# Nanobody design against a T9SS C-terminal target domain-containing protein

The nanobody covered a patch of β-strands and adjoining loops, where hydrophobic side chains lay among polar and charged ones. The surface belonged to a T9SS C-terminal target domain-containing protein from the Bacteroidota/Chlorobiota group, and the sequence used may be just one domain of it. All structures and binding effects here were a model's predictions, presumably reasonable but not measured.

Target sequence: MTYTIPFSVEEKPQLCLIELFDLSQQYIIAEIYRQECQPGAHSVEFDPSIVEDGLEAGVYILRITIGNHSEAYPFRYMP

Starting nanobody: QVQLQESGGGLVQAGGSLRLSCAASRSLFNVLLLNWYRQPPGMQRELVATIFGVGYTLYADSVKGRFTISRDRARNTVYLQMNSLKPEDTGVYYCNALVGRPGSDGYDNYWGQGTQVTVSS

Co-folded model of the target and the binder:
């Protein structure tokens, strides 16, 4: 099952980074996306099956960094 | 450098309430997450509650409906309101903040020293 992660880039090209984070253990599980993006609307497709040791059902953190600004969102994985 | 200081812990009878406070030494900008963890006696530290920079909240199943996390940006303080306390809630409660770094994909990770909560039957 794949998930679509939307985001927007404003003004100028900026480095865009999406990471999956384990809140309980406080470490990065996977780097989902790392690209320089042009201004505008974007979306990234994430397939949890790419996680090396598998991903258990639960609630995780998506961290989205665009240039020098980061936001964290809950990600509920219920396969 | 940010210092976090918890307060409001103590001894309370089962069924009682406590409000924990976690004061930051200065305003926190670019906050990703503000968390409360607890460490019960002889056990590993566990996540209790989270408030996201964007405002979402999450709770451990064991505290859902009894505990409420909130943030007062003007006082640089995060709170944990704990109602209907049980002996199982006994432990050291830690405040934790994950703060993004401007111009970086990293973050700063701040921990308080903890405050003891003891719930007697």
């Amino acid at each position: 099952m794949t998930y679509t992660i939307p985001f927007s880039v404003e003004e100028k090209p900026q480095l865009c980074l999406i990471e999956l984070f384990d809140l309980s253990q406080q470490y990065i599980i996977a780097e989902i996306y790392r690209q320089e993006c042009q201004p505008g609307a974007h979306s990234v497709e994430f397939d949890p099956s790419i996680v090396e040791d598998g991903l258990e059902a639960g609630v995780y953190i998506l961290r989205i960094t665009i240039g020098n600004h980061s936001e964290a969102y809950p990600f509920r994985y219920m396969p | 450098q940010v210092q976090l200081q918890e307060s409001g812990g103590g001894l309370v009878q089962a069924g009682g309430s406590l409000r924990l406070s976690c004061a930051a030494s200065r305003s926190l900008f670019n906050v990703l997450l503000l968390n409360w963890y607890r460490q019960p006696p002889g056990m590993q530290r566990e996540l209790v509650a989270t408030i996201f920079g964007v405002g979402y909240t999450l709770y451990a199943d064991s505290v859902k409906g009894r505990f409420t996390i909130s943030r007062d940006r003007a006082r640089n303080t995060v709170y944990l309101q704990m109602n209907s306390l049980k002996p199982e809630d006994t432990g050291v409660y830690y405040c934790n903040a994950l703060v993004g770094r401007p111009g970086s994909d990293g973050y700063d990770n701040y921990w308080g020293q903890g405050t003891q909560v003891t719930v007697s039957s």

Numbering ran sequentially along each chain, not by an antibody scheme. At the start, the binder's CDR1 and CDR2 lay against target V59, I61 and the stretch from S70 to P74. Its framework met target L23 and Q26, while CDR3 reached target L17, F21, Q26, R34 and R63. A script chose the swaps, and each candidate was built from and compared with the incumbent, the best design up to that point.

## 1. G53R

After G53R, predicted binding was far better than that of the starting design. This CDR2 glycine had made no steady contact. Arginine formed a salt bridge with target E71 and a hydrogen bond to the backbone of target S70, its long, positive side chain apparently suiting both the acid and the main chain beside it. Binder L32 also gained packing on target R63, though CDR3 lost some contacts. G53R was carried forward.

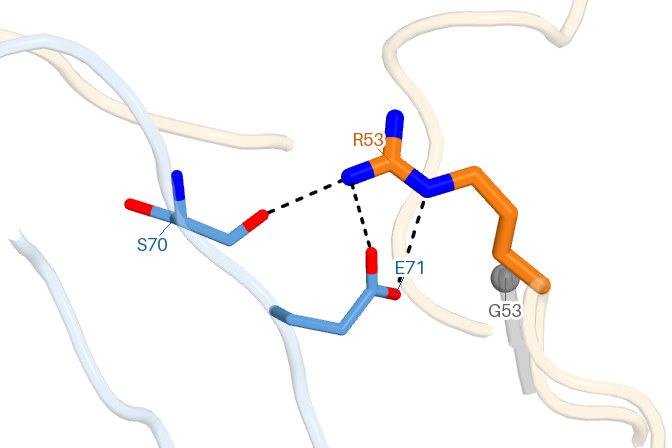
G53R beside target S70 and E71, with the old side chain gray, the new one orange and target residues blue. Here and below, any dashes link polar atoms that lie close in one sampled model; the discussion ignores those that don't recur across predictions.

## 2. G100S

Owing to G100S, the modelled complex weakened. The CDR3 glycine had only brushed target S70, and serine grazed target R63 and S70 without bonding to either. Elsewhere, binder Y107 gained a backbone hydrogen bond from target Q26, but binder Y37 and W111 lost their packing on Q26, and binder L32 lost target E71. In this setting, the hydroxyl seemingly brought too little to offset those losses, and the swap was dropped.

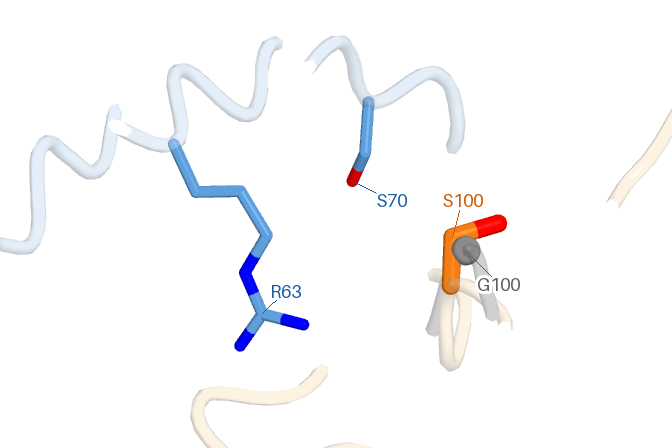
G100S with target R63 and S70.

## 3. R53K

The R53K form was predicted to grip the target far less tightly than the incumbent. Lysine kept the salt bridge to target E71 and packed against it, but lost the hydrogen bond to the target S70 backbone. Neighbouring binder V54 also came off E71. Positive charge alone was evidently not enough, perhaps because arginine's broad guanidinium group could serve both partners at once. Arginine stayed.

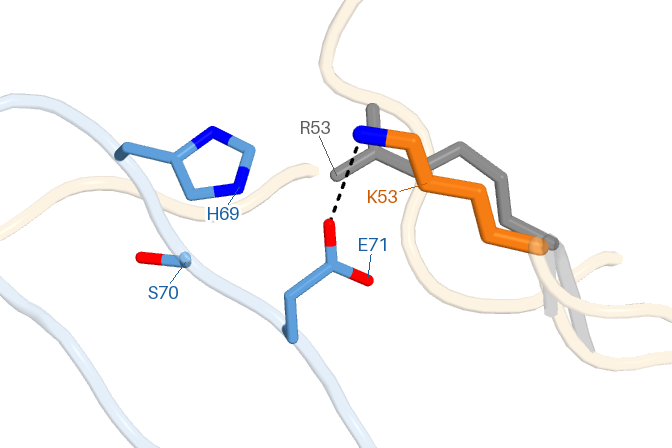
R53K with target H69, S70 and E71.

## 4. L32I, F52L, V99K

With L32I, F52L and V99K together, predicted binding went down steeply, and the model could not place the binder reliably. In CDR1, L32 had rested on target R63, S70, E71 and A72. In CDR2, F52 had covered target I61, A72, Y73 and P74, while V99 of CDR3 had just brushed target R63. Altered branching, a lost ring or a positive charge near R63 could each have hurt. None was isolated, and none was kept.

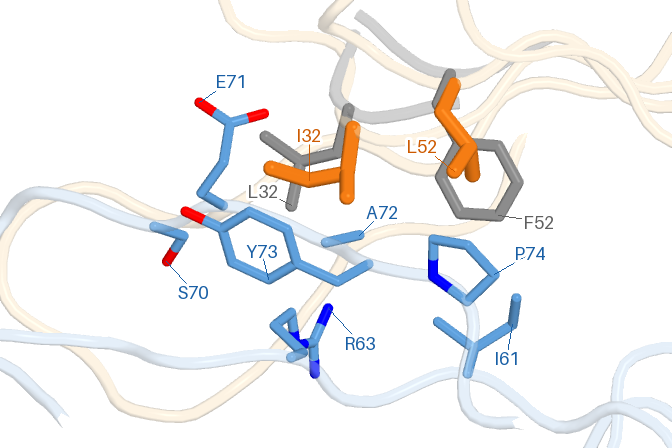
L32I and F52L laid onto the incumbent's pose, with target I61, R63 and S70 to P74.

## 5. L33Y, F52N, Y56F

This candidate combined L33Y, F52N and Y56F. Computed binding was greatly diminished, with no dependable docking arrangement. L33 of CDR1 had packed on target I61, F52 on target I61 and A72 to P74, and Y56 of CDR2 on target P74. Small, polar asparagine was a plausible misfit for that largely nonpolar patch, but so was a bulky tyrosine against I61. The cause stayed open, and the incumbent stood.

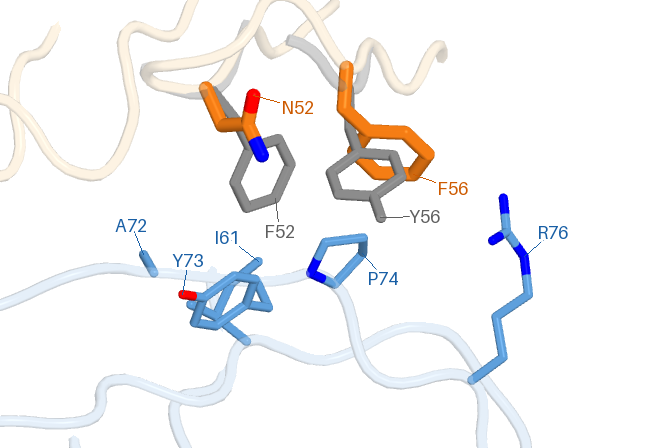
F52N and Y56F overlaid on the incumbent's pose, near target I61, A72, Y73, P74 and R76.

## 6. R101N

With R101N, expected affinity was lowered relative to the incumbent. The CDR3 arginine had formed a salt bridge with target E19 and packed on target R63, despite their like charges. Short, neutral asparagine made no steady contact, and some packing on target E71 and Q26 disappeared elsewhere. The lost contacts probably mattered more than any relief from repulsion, so arginine was retained.

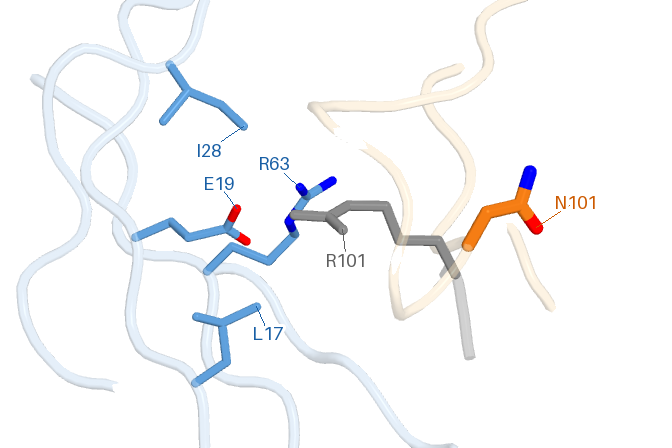
R101N with target L17, E19, I28 and R63.

## 7. N35K

Predicted binding after N35K was far worse than the incumbent's, and the binder's placement became uncertain. The CDR1 asparagine had made only glancing contact with target L23 and Q26, so lost contacts hardly explained the drop. A long, charged lysine may have been difficult to bury beside those uncharged residues. It was discarded.

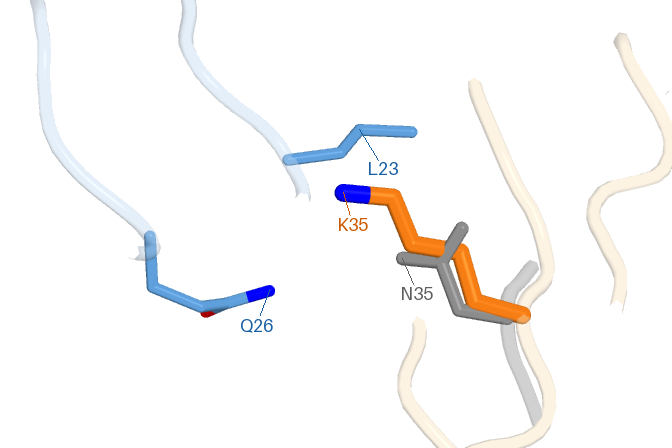
N35K laid onto the incumbent's pose, next to target L23 and Q26.

## 8. F52Y, Y56W, Y107M

Under F52Y, Y56W and Y107M, the modelled complex weakened severely and had no trustworthy geometry. The first two swaps enlarged CDR2 rings that had shared target P74. The third removed a CDR3 ring that had packed on target F21 and Q26 and hydrogen-bonded to Q26. Crowding in CDR2 and lost aromatic packing in CDR3 were both possible causes, and all three swaps were set aside.

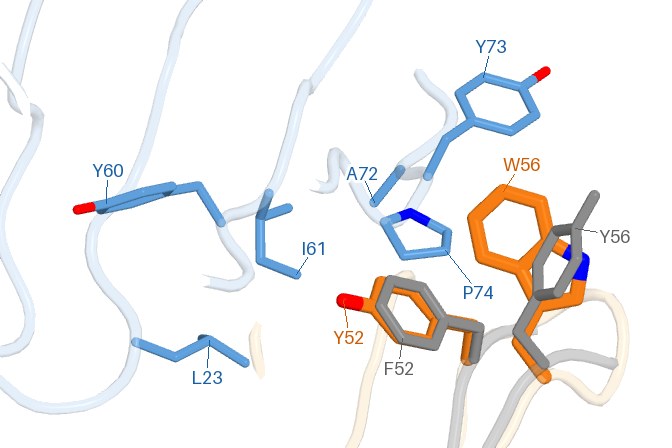
F52Y and Y56W superimposed on the incumbent's pose, with target L23, Y60, I61, A72, Y73 and P74.

## 9. G100L

The G100L form held the target far less tightly in the prediction. Leucine packed on target S70, which glycine had merely grazed. However, binder L32 lost both S70 and R63 of the target, and binder Y37 lost its hydrogen bond to the target L23 backbone. The bulky side chain seemed to win its contact by displacing a neighbour, and it was not kept.

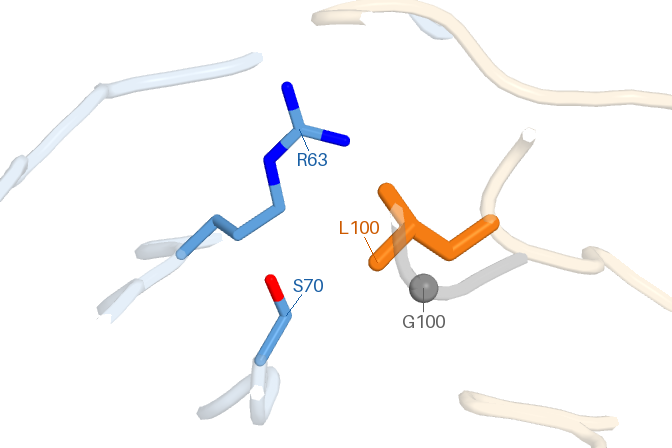
G100L beside target R63 and S70.

## 10. R53Y

For R53Y, predicted binding fell sharply, leaving no convincing bound arrangement. Tyrosine could not replace arginine's salt bridge to target E71, and its rigid ring was probably ill suited to reaching the target S70 backbone. Together with the glycine and lysine results, this suggested a need for both arginine's charge and its shape. The incumbent was unchanged.

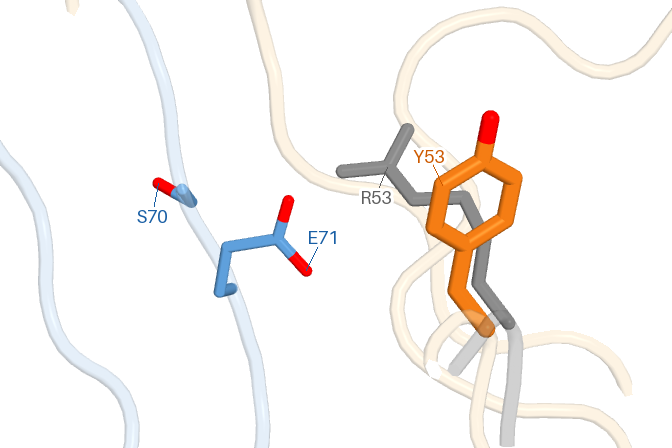
R53Y with target S70 and E71.

## 11. V54G

V54G was examined next. Modelled binding was much diminished by it, and the binder no longer docked with any certainty. The CDR2 valine had packed on target E71 and Y73. Glycine offered no side chain for that packing and may also have loosened the loop carrying binder F52 and R53. Valine remained.

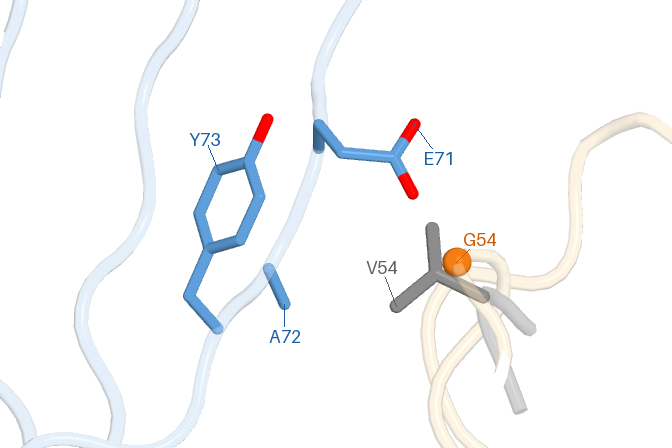
V54G near target E71, A72 and Y73.

## 12. Y107F

With Y107F, predicted affinity was raised above the incumbent's. The CDR3 tyrosine had contacted target F21 and Q26, hydrogen-bonding to the latter. Phenylalanine left Q26 and packed on target F21, I61 and R63. Removing the hydroxyl probably let the ring settle onto this more hydrophobic spot. Nearby, binder L98 picked up target Q26, and binder Y37 moved its backbone hydrogen bond from target L23 to S24. Y107F joined G53R in the incumbent.

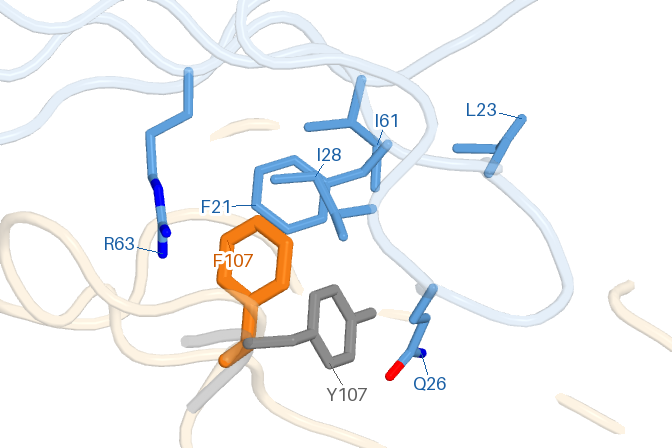
Y107F among target F21, L23, Q26, I28, I61 and R63.

## 13. F52M, L98M, S104T

After F52M, L98M and S104T, computed binding was far poorer than the incumbent's, and no reliable complex emerged. F52 had lain on target A72, Y73 and P74. In CDR3, L98 had packed on target Q26, and S104 had made a backbone hydrogen bond with target R63. Flexible methionines may have packed less snugly, or threonine's branch may have disturbed the loop. The swaps were dropped without their effects being separated.

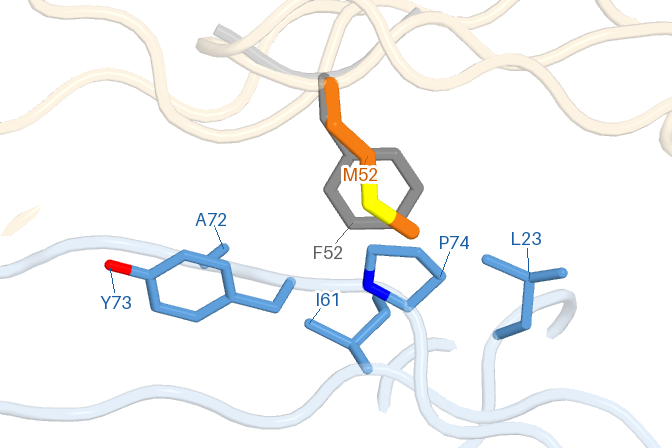
F52M laid onto the incumbent's pose, with target L23, I61, A72, Y73 and P74.

## 14. V54P

Following V54P, the complex was predicted to hold together about as before. Proline packed on target E71 and Y73 just as valine had, and binder R53 added packing on E71. Set against the glycine result, this suggested that a compact nonpolar side chain was what the position needed. With no clear gain, the incumbent kept valine.

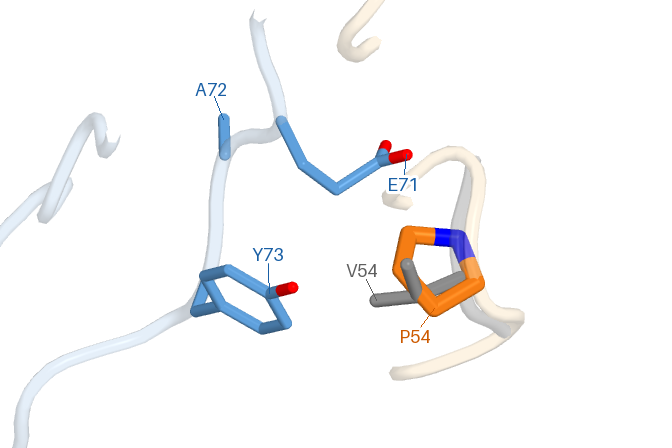
V54P against target E71, A72 and Y73.

## 15. N30H, L58E, G100S

The form carrying N30H, L58E and G100S was predicted to grip the target more tightly. CDR1 position 30 made no steady contact before or after. In CDR2, glutamate kept leucine's packing on target L23 and V59, gave up target P74 and formed a salt bridge with target R76. Binder Y56 also gained a hydrogen bond to R76.

Binder S100 now hydrogen-bonded to target R63, a bond missing when G100S alone had lowered predicted binding in candidate 2. Its effect may therefore have depended on its surroundings, which now included F107. The new polar contacts offered a plausible explanation, but no single swap could be credited. All three were carried forward.

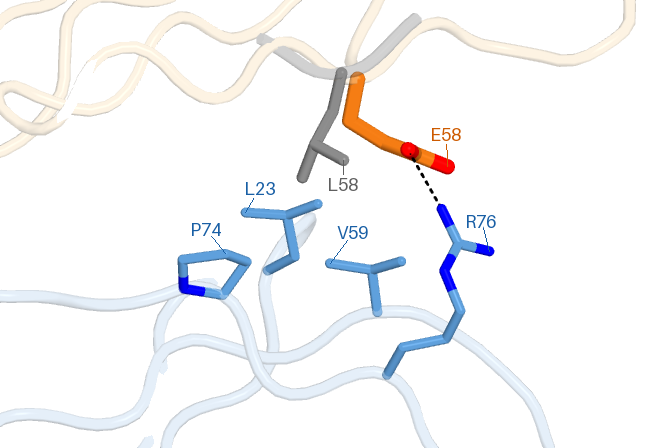
L58E with target L23, V59, P74 and R76.

## 16. R53G, V54G, G106D

With R53G, V54G and G106D, predicted binding dropped far below the incumbent's, and the model found no dependable placement. The glycines removed CDR2 side chains that had held target S70, E71 and Y73, and glycine at either position had already fared poorly. G106 in CDR3 had made a backbone hydrogen bond with target R63, but aspartate's own effect there could not be judged. None was kept.

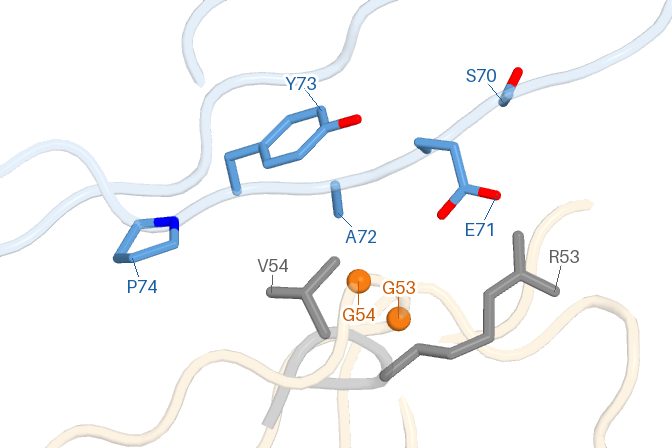
R53G and V54G with target S70 to P74.

## The final design

Candidate 15 was the best overall, carrying N30H, G53R, L58E, G100S and Y107F. Its interface was modelled with confidence, and its predicted binding was far better than the starting nanobody's.

Final sequence: QVQLQESGGGLVQAGGSLRLSCAASRSLFHVLLLNWYRQPPGMQRELVATIFRVGYTEYADSVKGRFTISRDRARNTVYLQMNSLKPEDTGVYYCNALVSRPGSDGFDNYWGQGTQVTVSS

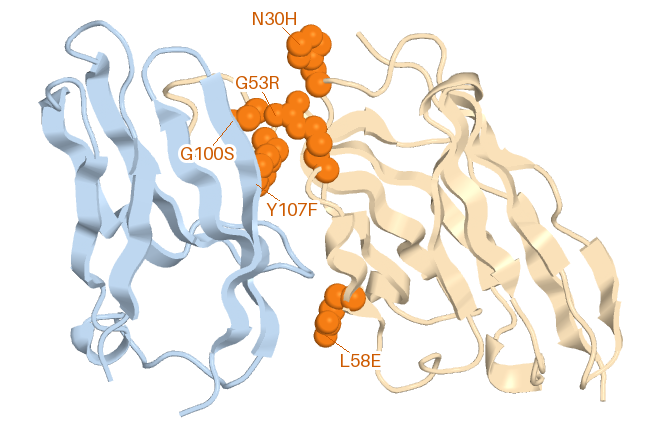
The whole final complex, with the target pale blue, the binder pale orange and side chains that differ from the start as orange spheres.

## What the target wanted from a binder

The predictions favored a nonpolar centre ringed by well-matched polar contacts. The clearest preference was for arginine at binder position 53, engaging target E71 and the S70 backbone. They also favored a compact valine or proline at 54 against target E71 and Y73, and phenylalanine over tyrosine at 107 against target F21, I61 and R63. Binder F52 covered target L23, I61 and A72 to P74. Every candidate replacing it fared far worse, though always with other swaps present.

Around that centre, binder Y37, N96 and N109 hydrogen-bonded to target Q26, and the CDR3 backbone bonded to target R63. The best design also paired binder E58 and Y56 with target R76, and binder S100 with target R63, although these gains appeared only in combination.

The predictions argued against glycine, lysine or tyrosine at binder position 53, glycine at 54, lysine at 35, leucine at 100, and asparagine in place of R101. Positions that scarcely touched the target were not necessarily free to take a larger side chain.